The target is Gp74 from Klumppvirus.

Target sequence: MMTYKEYEIMQINMLANLPYTRIRHINKSHSENKSHLCVNCGAELTKFYYSTASYKVNIPFKIVYTDTFLYLAVCSDTKGCYQRYCERIDNNVNG

Starting nanobody, numbered sequentially along its chain: QVQLQESGGGLVQAGGSLRLSCAASGRSLSDYDMAWFRQTPGKEREFVAAIARPGGPKLYADSVKGRLTISRGNAKNTVSLQMNVLKPDDTAVYYCAAGGEGPFYLFDYWGQGTQVTVSS

Here is the predicted structure of the unmutated complex.
Amino acid sequence: MMTYKEYEIMQINMLANLPYTRIRHINKSHSENKSHLCVNCGAELTKFYYSTASYKVNIPFKIVYTDTFLYLAVCSDTKGCYQRYCERIDNNVNG
Amino acid sequence: QVQLQESGGGLVQAGGSLRLSCAASGRSLSDYDMAWFRQTPGKEREFVAAIARPGGPKLYADSVKGRLTISRGNAKNTVSLQMNVLKPDDTAVYYCAAGGEGPFYLFDYWGQGTQVTVSS
């Protein structure tokens, strides 16, 4: 399991070497019409709610657009992201 | 909106020291997380060091820990990288970068780079 420092540096290097054209910052007040998962921790960044038949932002995140029209989503909060990553790894080891 | 210019690079013998400086125009660097990256031909950019907004922490790559020190120059709107005990592996173009808001170190603004060459 990598340390928080190693996790931070990994994300810093990833973004510094990604040929992106635009970044959108998504908070809980925004509307998103589809599912997004964090590329790093795997968390559901948006969740579908049957009562409204719509998605709501569950965890604030960034959408990073590349110049090839591909994108990825990453949590805005690195500490929370790392915490979820660690929980996922612990669950896999225990399961 | 902020423009960054590196200086202080050059040729130095192994074991020597250099001090890189990053000067900003347009905006106060106290509003940004700041970082240094380096790059050799044919390789990706490599994180070297970061310093958060004033009052925040510093972060160093393991390969440079104990040899390089990042600091802010309050009055001159600068960030510096003191480089000691230089090794040939430290040869690279060094870039200064400034980040926007947020907990991730996302760096939107980049300098042109300054060459550091360490001879054995």
């Amino acid at each position: 399991m990598m340390t928080y420092k190693e996790y931070e540096i990994m994300q810093i290097n990833m973004l510094a070497n990604l040929p992106y054209t635009r970044i959108r910052h998504i908070n809980k007040s925004h509307s998103e019409n589809k599912s997004h998962l964090c590329v790093n921790c795997g968390a559901e960044l948006t969740k579908f709610y049957y009562s409204t038949a719509s998605y709501k932002v569950n965890i604030p995140f960034k959408i990073v657009y590349t110049d090839t029209f591909l994108y990825l989503a990453v949590c805005s909060d690195t500490k929370g992201c790392y915490q979820r990553y660690c929980e996922r790894i612990d669950n896999n080891v225990n399961g | 909106q902020v423009q960054l210019q590196e200086s202080g690079g050059g040729l130095v013998q192994a074991g020597g020291s250099l001090r890189l400086s990053c000067a900003a125009s347009g905006r106060s660097l106290s509003d940004y997380d700041m970082a240094w990256f380096r790059q050799t031909p044919g390789k990706e950019r490599e994180f070297v060091a970061a310093i958060a907004r004033p009052g925040g922490p510093k972060l160093y790559a393991d390969s440079v820990k104990g040899r390089l020190t990042i600091s802010r120059g309050n009055a001159k709107n600068t960030v510096s990288l003191q480089m000691n005990v230089l090794k040939p592996d430290d040869t690279a173009v060094y870039y200064c970068a400034a980040g926007g808001e947020g907990p991730f170190y996302l760096f939107d603004y980049w300098g042109q780079g300054t060459q550091v060459t360490v001879s054995s």

All structures and binding effects described here are computed, and none is measured.

## Mutant 1: Tyr105 to Phe

Tyr105, in the binder's CDR3 loop, packs against Ile12 on a target helix. Does the Phe mutant outperform the starting design at binding?

Prediction: No, they perform alike. Phe still rests on Ile12, suggesting that the ring supplies the contact and the hydroxyl adds little at this stage. The starting design remains the parent, the best design so far and the one that receives the next mutation.

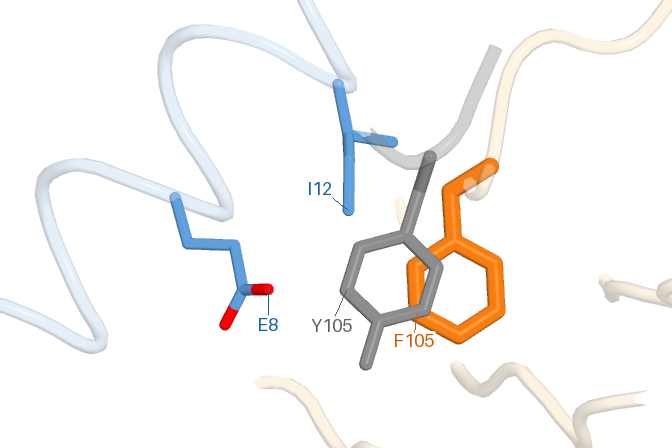
Tyr105 to Phe near target Glu8 and Ile12, with the old side chain gray, the new one orange and target residues blue. Throughout, dashed lines are the polar contacts of just the one model drawn; the description keeps to bonds found in a majority of the models.

## Mutant 2: Leu106 to Val

Leu106 in CDR3 lies against target Leu15 and Ile23. Does shortening it to Val leave binding intact?

Prediction: Yes, and it improves it. Val keeps Ile23 but gives up Leu15. Binder Arg45 gains a hydrogen bond to the backbone of target Ala16, while the backbone of binder Phe107 loses one to target Tyr20. The smaller hydrophobic side chain may let the binder settle more comfortably. This mutant becomes the parent.

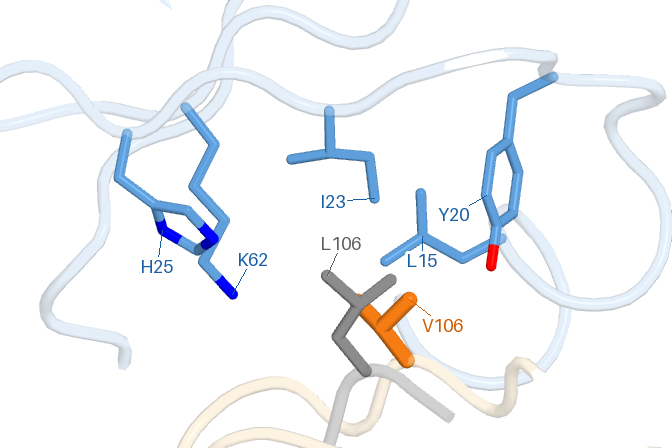
Leu106 to Val among target Leu15, Tyr20, Ile23, His25 and Lys62.

## Mutant 3: Phe107 to Leu

Phe107 in CDR3 only grazes target Ile12 and Tyr20. Is binding worse or better with Leu?

Prediction: Much worse. No reliable binding arrangement emerges. Such faint contacts do not explain so large a loss, but the aromatic ring may support the shape of CDR3 in a way Leu cannot. Phe107 stays.

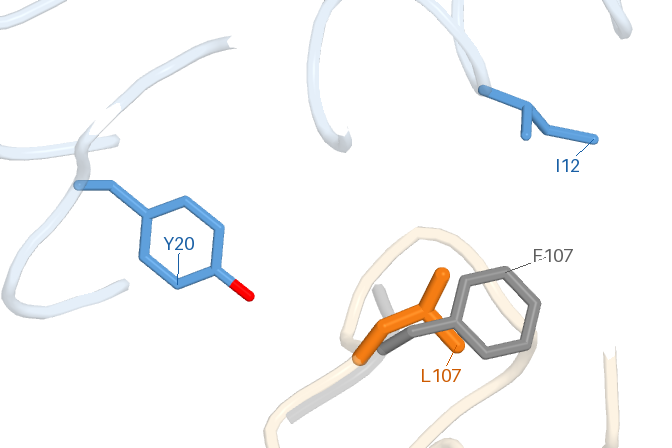
Phe107 to Leu, laid onto the parent's pose beside target Ile12 and Tyr20.

## Mutant 4: Tyr105 to Asn

The ring of binder Tyr105 rests on target Ile12. Gain, loss or no change in binding from Asn?

Prediction: A large loss. The mutant cannot be placed on the target with confidence. Asn is short and polar, so it probably cannot cover hydrophobic Ile12 as Tyr and Phe do. The parent is unchanged.

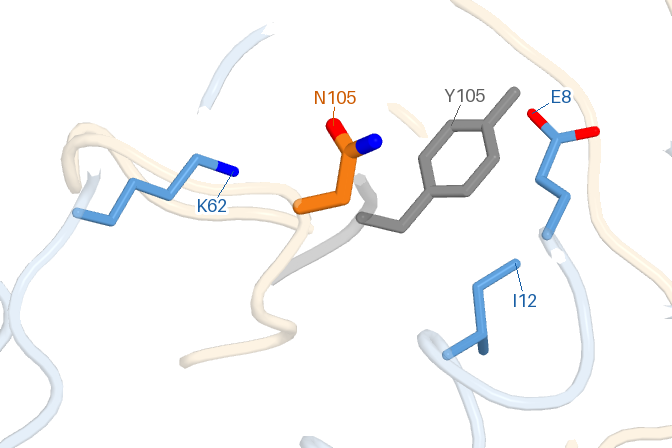
Tyr105 to Asn, superimposed on the parent's pose near target Glu8, Ile12 and Lys62.

## Mutant 5: Pro103 to Asp

Pro103 in CDR3 brushes target Glu8, Ser76 and Thr78. Does Asp loosen the binder's hold?

Prediction: No, the hold becomes much firmer. Asp103 packs against His25 and Lys62, both on target strands, and forms a salt bridge with Lys62. Binder Tyr105 also gains a hydrogen bond to target Glu8 and packs against Thr78. The charge pairing likely drives the gain, perhaps helped by freeing the loop from proline's constraint. The new parent carries Asp103 and Val106.

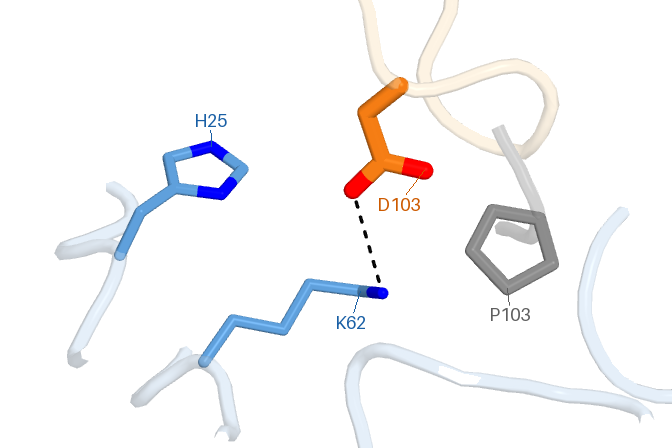
Pro103 to Asp beside target His25 and Lys62, with the parent laid onto the mutant's pose.

## Mutant 6: Asp108 to Gln

Asp108 in CDR3 hydrogen bonds to Tyr20 in a target loop. Does the Gln mutant bind better than the parent?

Prediction: No, the two are about level. Gln makes only light contact with Tyr20, so the lost hydrogen bond and negative charge appear to matter little. Asp108 is retained.

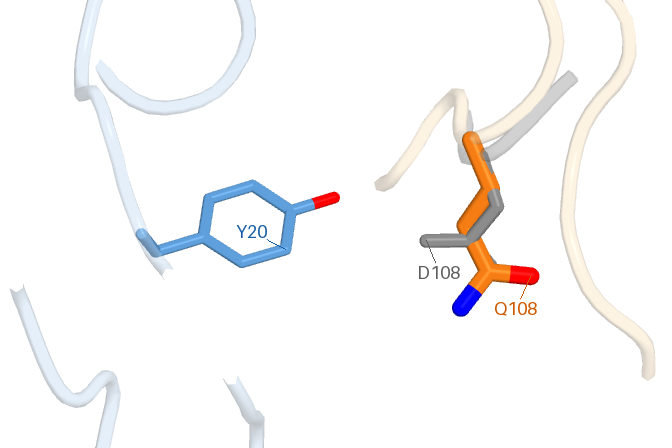
Asp108 to Gln next to target Tyr20.

## Mutant 7: Phe107 to Asn

Binder Phe107 still has only glancing contact with target Ile12 and Tyr20. Does binding survive a change to Asn?

Prediction: No, it is severely impaired. The modelled complex has no dependable pose. Since hydrophobic Leu and polar Asn both fare badly, the missing feature is plausibly the large, flat ring. The mutation is dropped.

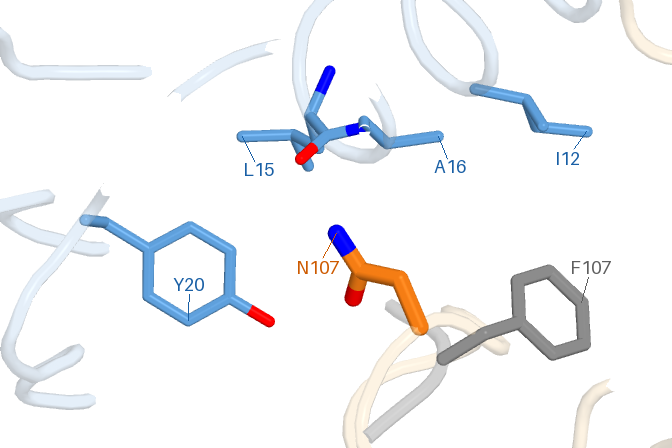
Phe107 to Asn, laid onto the parent's pose near target Ile12, Leu15, Ala16 and Tyr20.

## Mutant 8: Tyr105 to Thr

Binder Tyr105 now hydrogen bonds to target Glu8 and packs against Glu8, Ile12 and Thr78. Is binding worse or better with Thr?

Prediction: Worse. Thr merely skims target Gln11, Ile12, Leu15 and Lys62. Binder Asp103 loses its packing on His25 and Lys62, although binder Glu101 picks up packing and a hydrogen bond with His25. Thr has a hydroxyl but seems too short to fill the space or reach Glu8. Tyr105 stays.

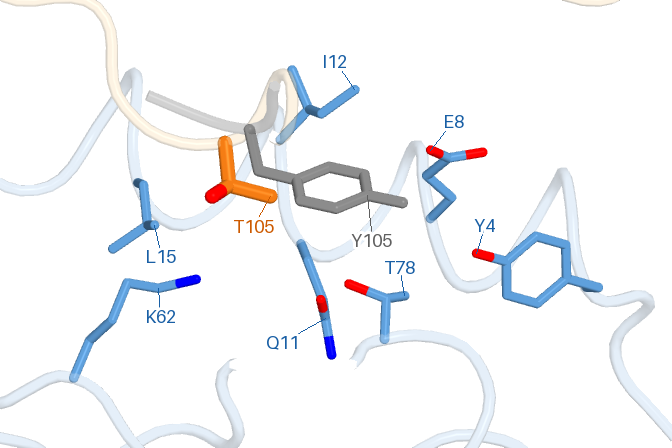
Tyr105 to Thr among target Tyr4, Glu8, Gln11, Ile12, Leu15, Lys62 and Thr78.

## Mutant 9: Tyr105 to Phe

This mutation returns in a parent carrying Asp103 and Val106, where Tyr105 contacts target Glu8, Ile12 and Thr78. Gain, loss or no change in binding from Phe?

Prediction: Loss. Phe keeps Ile12, but the hydrogen bond to Glu8 and the packing on Glu8 and Thr78 disappear. The hydroxyl that was dispensable in the starting design now has a partner, which probably explains the difference. A mutation's effect can depend on its neighbors. The parent keeps Tyr105.

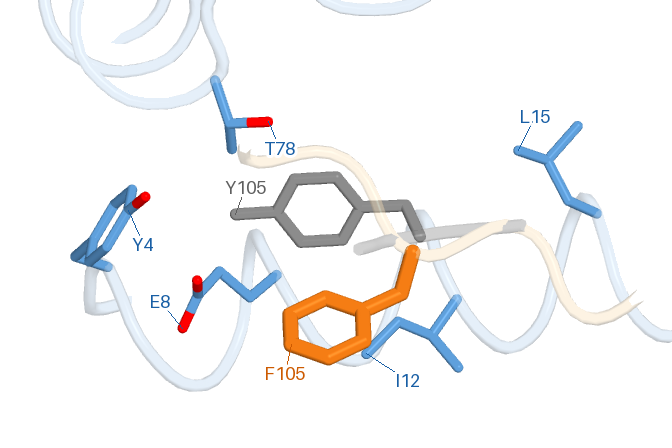
Tyr105 to Phe near target Tyr4, Glu8, Ile12, Leu15 and Thr78.

## Mutant 10: Phe107 to Tyr

Binder Phe107 sits at the fringe of target Ile12 and Tyr20. Does Tyr weaken the hold on the target?

Prediction: No, the hold becomes firmer. Tyr touches the same residues just as lightly. Binder Asp103, however, trades its packing on target His25 and Lys62 for a hydrogen bond to His25, keeping its salt bridge. The benefit may be indirect, with the ring preserved and the hydroxyl adjusting how the loop sits. Tyr107 joins Asp103 and Val106 in the parent.

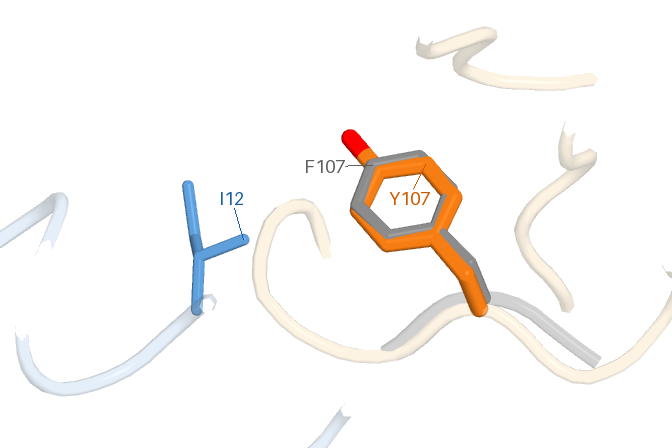
Phe107 to Tyr beside target Ile12.

## Mutant 11: Leu59 to Pro

Leu59, in the binder's CDR2, packs against Lys5 and Ile9 on a target helix. Does the Pro mutant outperform the parent at binding?

Prediction: No, it underperforms by a wide margin. Pro makes no lasting contact with the target. It lacks leucine's reach toward Ile9 and the hydrocarbon stem of Lys5, and may also distort the local backbone. Leu59 remains.

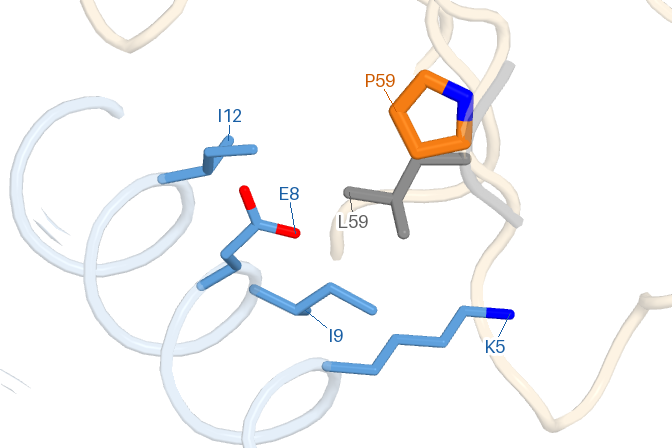
Leu59 to Pro facing target Lys5, Glu8, Ile9 and Ile12.

## Mutant 12: Asp103 to Leu

Binder Asp103 has a hydrogen bond to target His25 and a salt bridge with Lys62. Does Leu leave binding intact?

Prediction: No, it impairs binding greatly. Leu packs against both residues but can form neither polar interaction. Filling the space is apparently no substitute for pairing with the positive charge. Asp103 is kept.

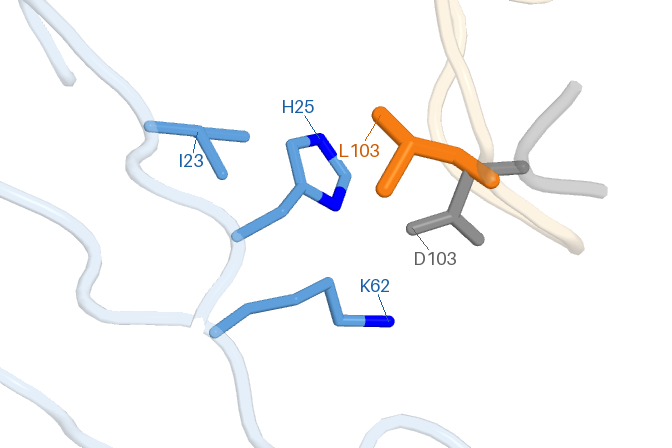
Asp103 to Leu near target Ile23, His25 and Lys62.

## Mutant 13: Tyr105 to Arg

Binder Tyr105 hydrogen bonds to target Glu8 and lies against Glu8, Gln11, Ile12 and Thr78. Is binding worse or better with Arg?

Prediction: Neither; it is about the same. Arg packs on Gln11 and Ile12 and hydrogen bonds to Gln11, Thr78 and the backbone of Cys75, while binder Leu59 gains contact with Glu8. Against that, Arg sits near the like charge of target Lys62, and the hydrogen bonds from binder Asp103 to His25 and from the binder's Tyr60 backbone to Lys5 are lost.

A long side chain with a polar tip can seemingly stand in for Tyr, with gains and losses balancing. The parent is unchanged.

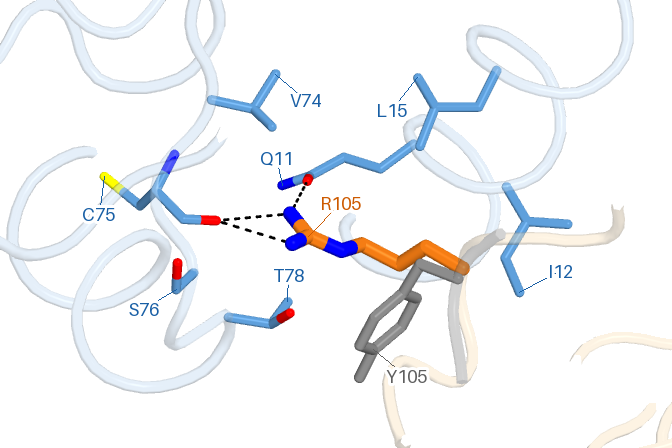
Tyr105 to Arg among target Gln11, Ile12, Leu15, Val74, Cys75, Ser76 and Thr78.

## Mutant 14: Phe104 to His

Phe104 in CDR3 makes only slight contact with target Ile12. Gain, loss or no change in binding from His?

Prediction: Loss. His has no persistent contact with the target. Its smaller, more polar ring may suit Ile12 or the surrounding loop less well, though so faint a contact leaves the cause uncertain. Phe104 stays.

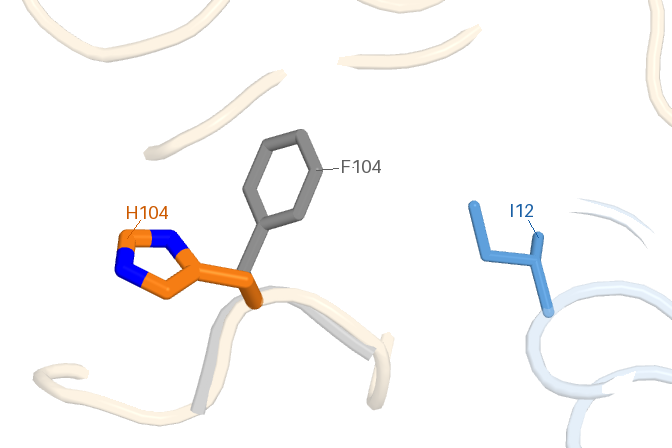
Phe104 to His near target Ile12.

## Mutant 15: Asp103 to Gln

Binder Asp103 pairs with target His25 and Lys62. Does Gln reduce how well the binder holds on?

Prediction: Yes, the hold is sharply reduced. Gln leaves those partners and just brushes target Ser76 and Thr78, and binder Tyr105 stops packing on Thr78. Gln can hydrogen bond but is neutral, like Pro and Leu, which points to the negative charge as the likely advantage of Asp. The mutation is discarded.

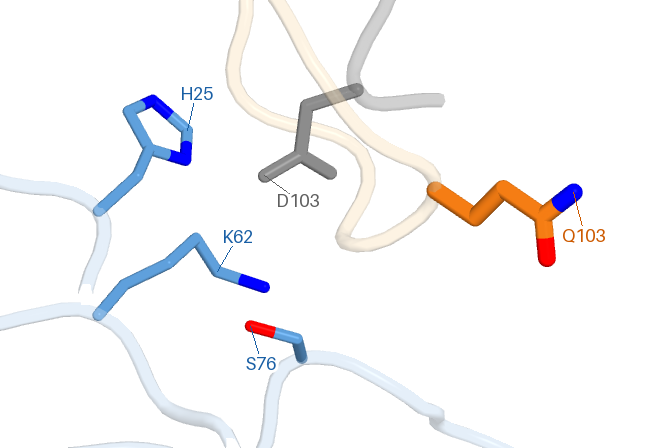
Asp103 to Gln near target His25, Lys62 and Ser76.

## Mutant 16: Tyr32 to Leu

Tyr32, in the binder's CDR1, has no consistent contact with the target. Does the Leu mutant bind better than the parent?

Prediction: No, they perform alike. Leu also stays clear of the target, which is presumably why the exchange matters so little. Tyr32 is retained.

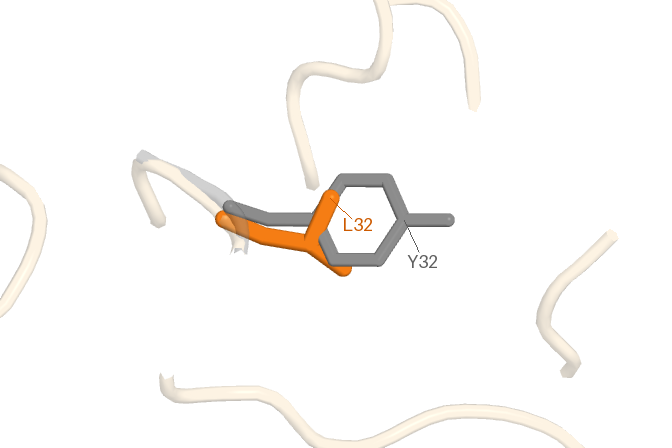
Tyr32 to Leu, with no target residue close enough to be drawn.

## Mutant 17: Leu59 to Ile

Binder Leu59 rests against target Lys5 and Ile9. Does its isomer Ile preserve binding?

Prediction: No, it impairs binding. Ile loses that packing and only grazes target Glu8, while binder Asp103 exchanges its hydrogen bond to His25 for packing on His25 and Lys62. Ile is similarly hydrophobic but branches closer to the backbone, so shape appears to matter here, as the Pro mutant also suggests. Leu59 stays.

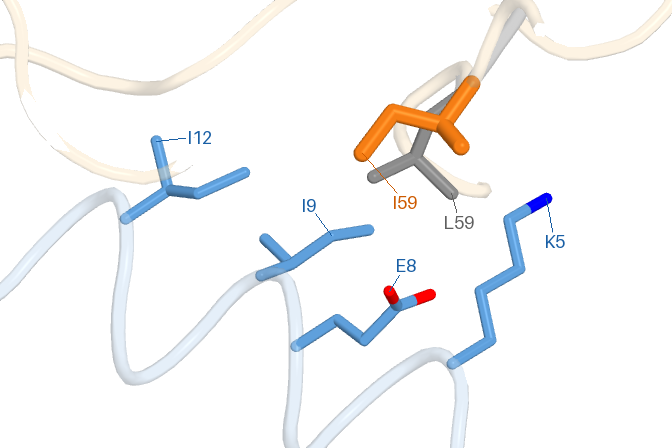
Leu59 to Ile facing target Lys5, Glu8, Ile9 and Ile12.

## Mutant 18: Glu101 to Tyr

Glu101 in CDR3 forms no stable contact with the target in the parent. Is binding worse or better with Tyr?

Prediction: Much worse. No trustworthy pose is found, and the contacts offer no explanation. The bulky ring might disturb the loop, or the lost negative charge might matter near target His25 and Lys62. The parent keeps Glu101.

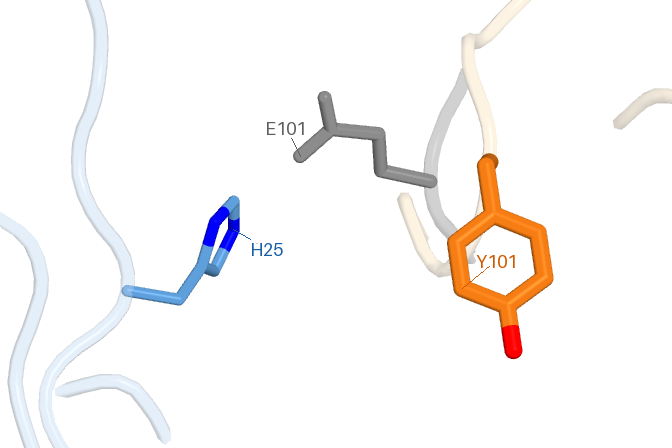
Glu101 to Tyr, superimposed on the parent's pose near target His25.

## What Gp74 wants from a binder

The best design is Mutant 10, which combines Pro103 to Asp, Leu106 to Val and Phe107 to Tyr. It is predicted to bind far better than the starting design, with a confidently modelled interface.

Final sequence: QVQLQESGGGLVQAGGSLRLSCAASGRSLSDYDMAWFRQTPGKEREFVAAIARPGGPKLYADSVKGRLTISRGNAKNTVSLQMNVLKPDDTAVYYCAAGGEGDFYVYDYWGQGTQVTVSS

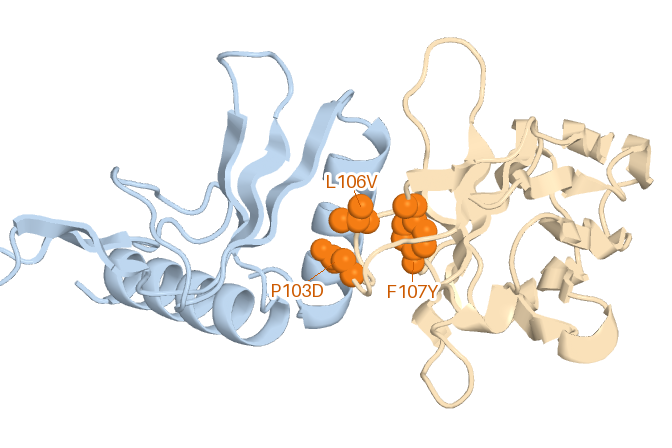
The final complex, with the target pale blue, the binder pale orange and the side chains that differ from the start as orange spheres.

Much of the modelled interface joins the nanobody's framework to the target's helical surface. Binder Phe37, Phe47 and Trp110 cover target Ile9, Ile12 and Ala16 between them, Arg45 hydrogen bonds to the backbone of Ala16, and Asp62 forms a salt bridge with Lys5. These framework positions are never mutated, so their individual importance is untested.

In CDR3, the predictions favor negatively charged Asp at 103, facing target His25 and Lys62. At 105 they favor a large side chain that covers target Ile12 and ends in a polar group, with Tyr and Arg doing about equally well. They prefer compact, hydrophobic Val at 106 against target Ile23, Phe over His at 104, and an aromatic ring at 107, with Tyr ahead of Phe. In CDR2, Leu at 59 best fits target Lys5 and Ile9. Positions 32 and 108 tolerate the substitutions tried.

The predictions argue against neutral residues at 103, short side chains at 105, Leu or Asn at 107, Pro or Ile at 59, and Tyr at 101. They also favor caution with CDR3 residues that have little contact with the target, since changing these can still undo the modelled complex.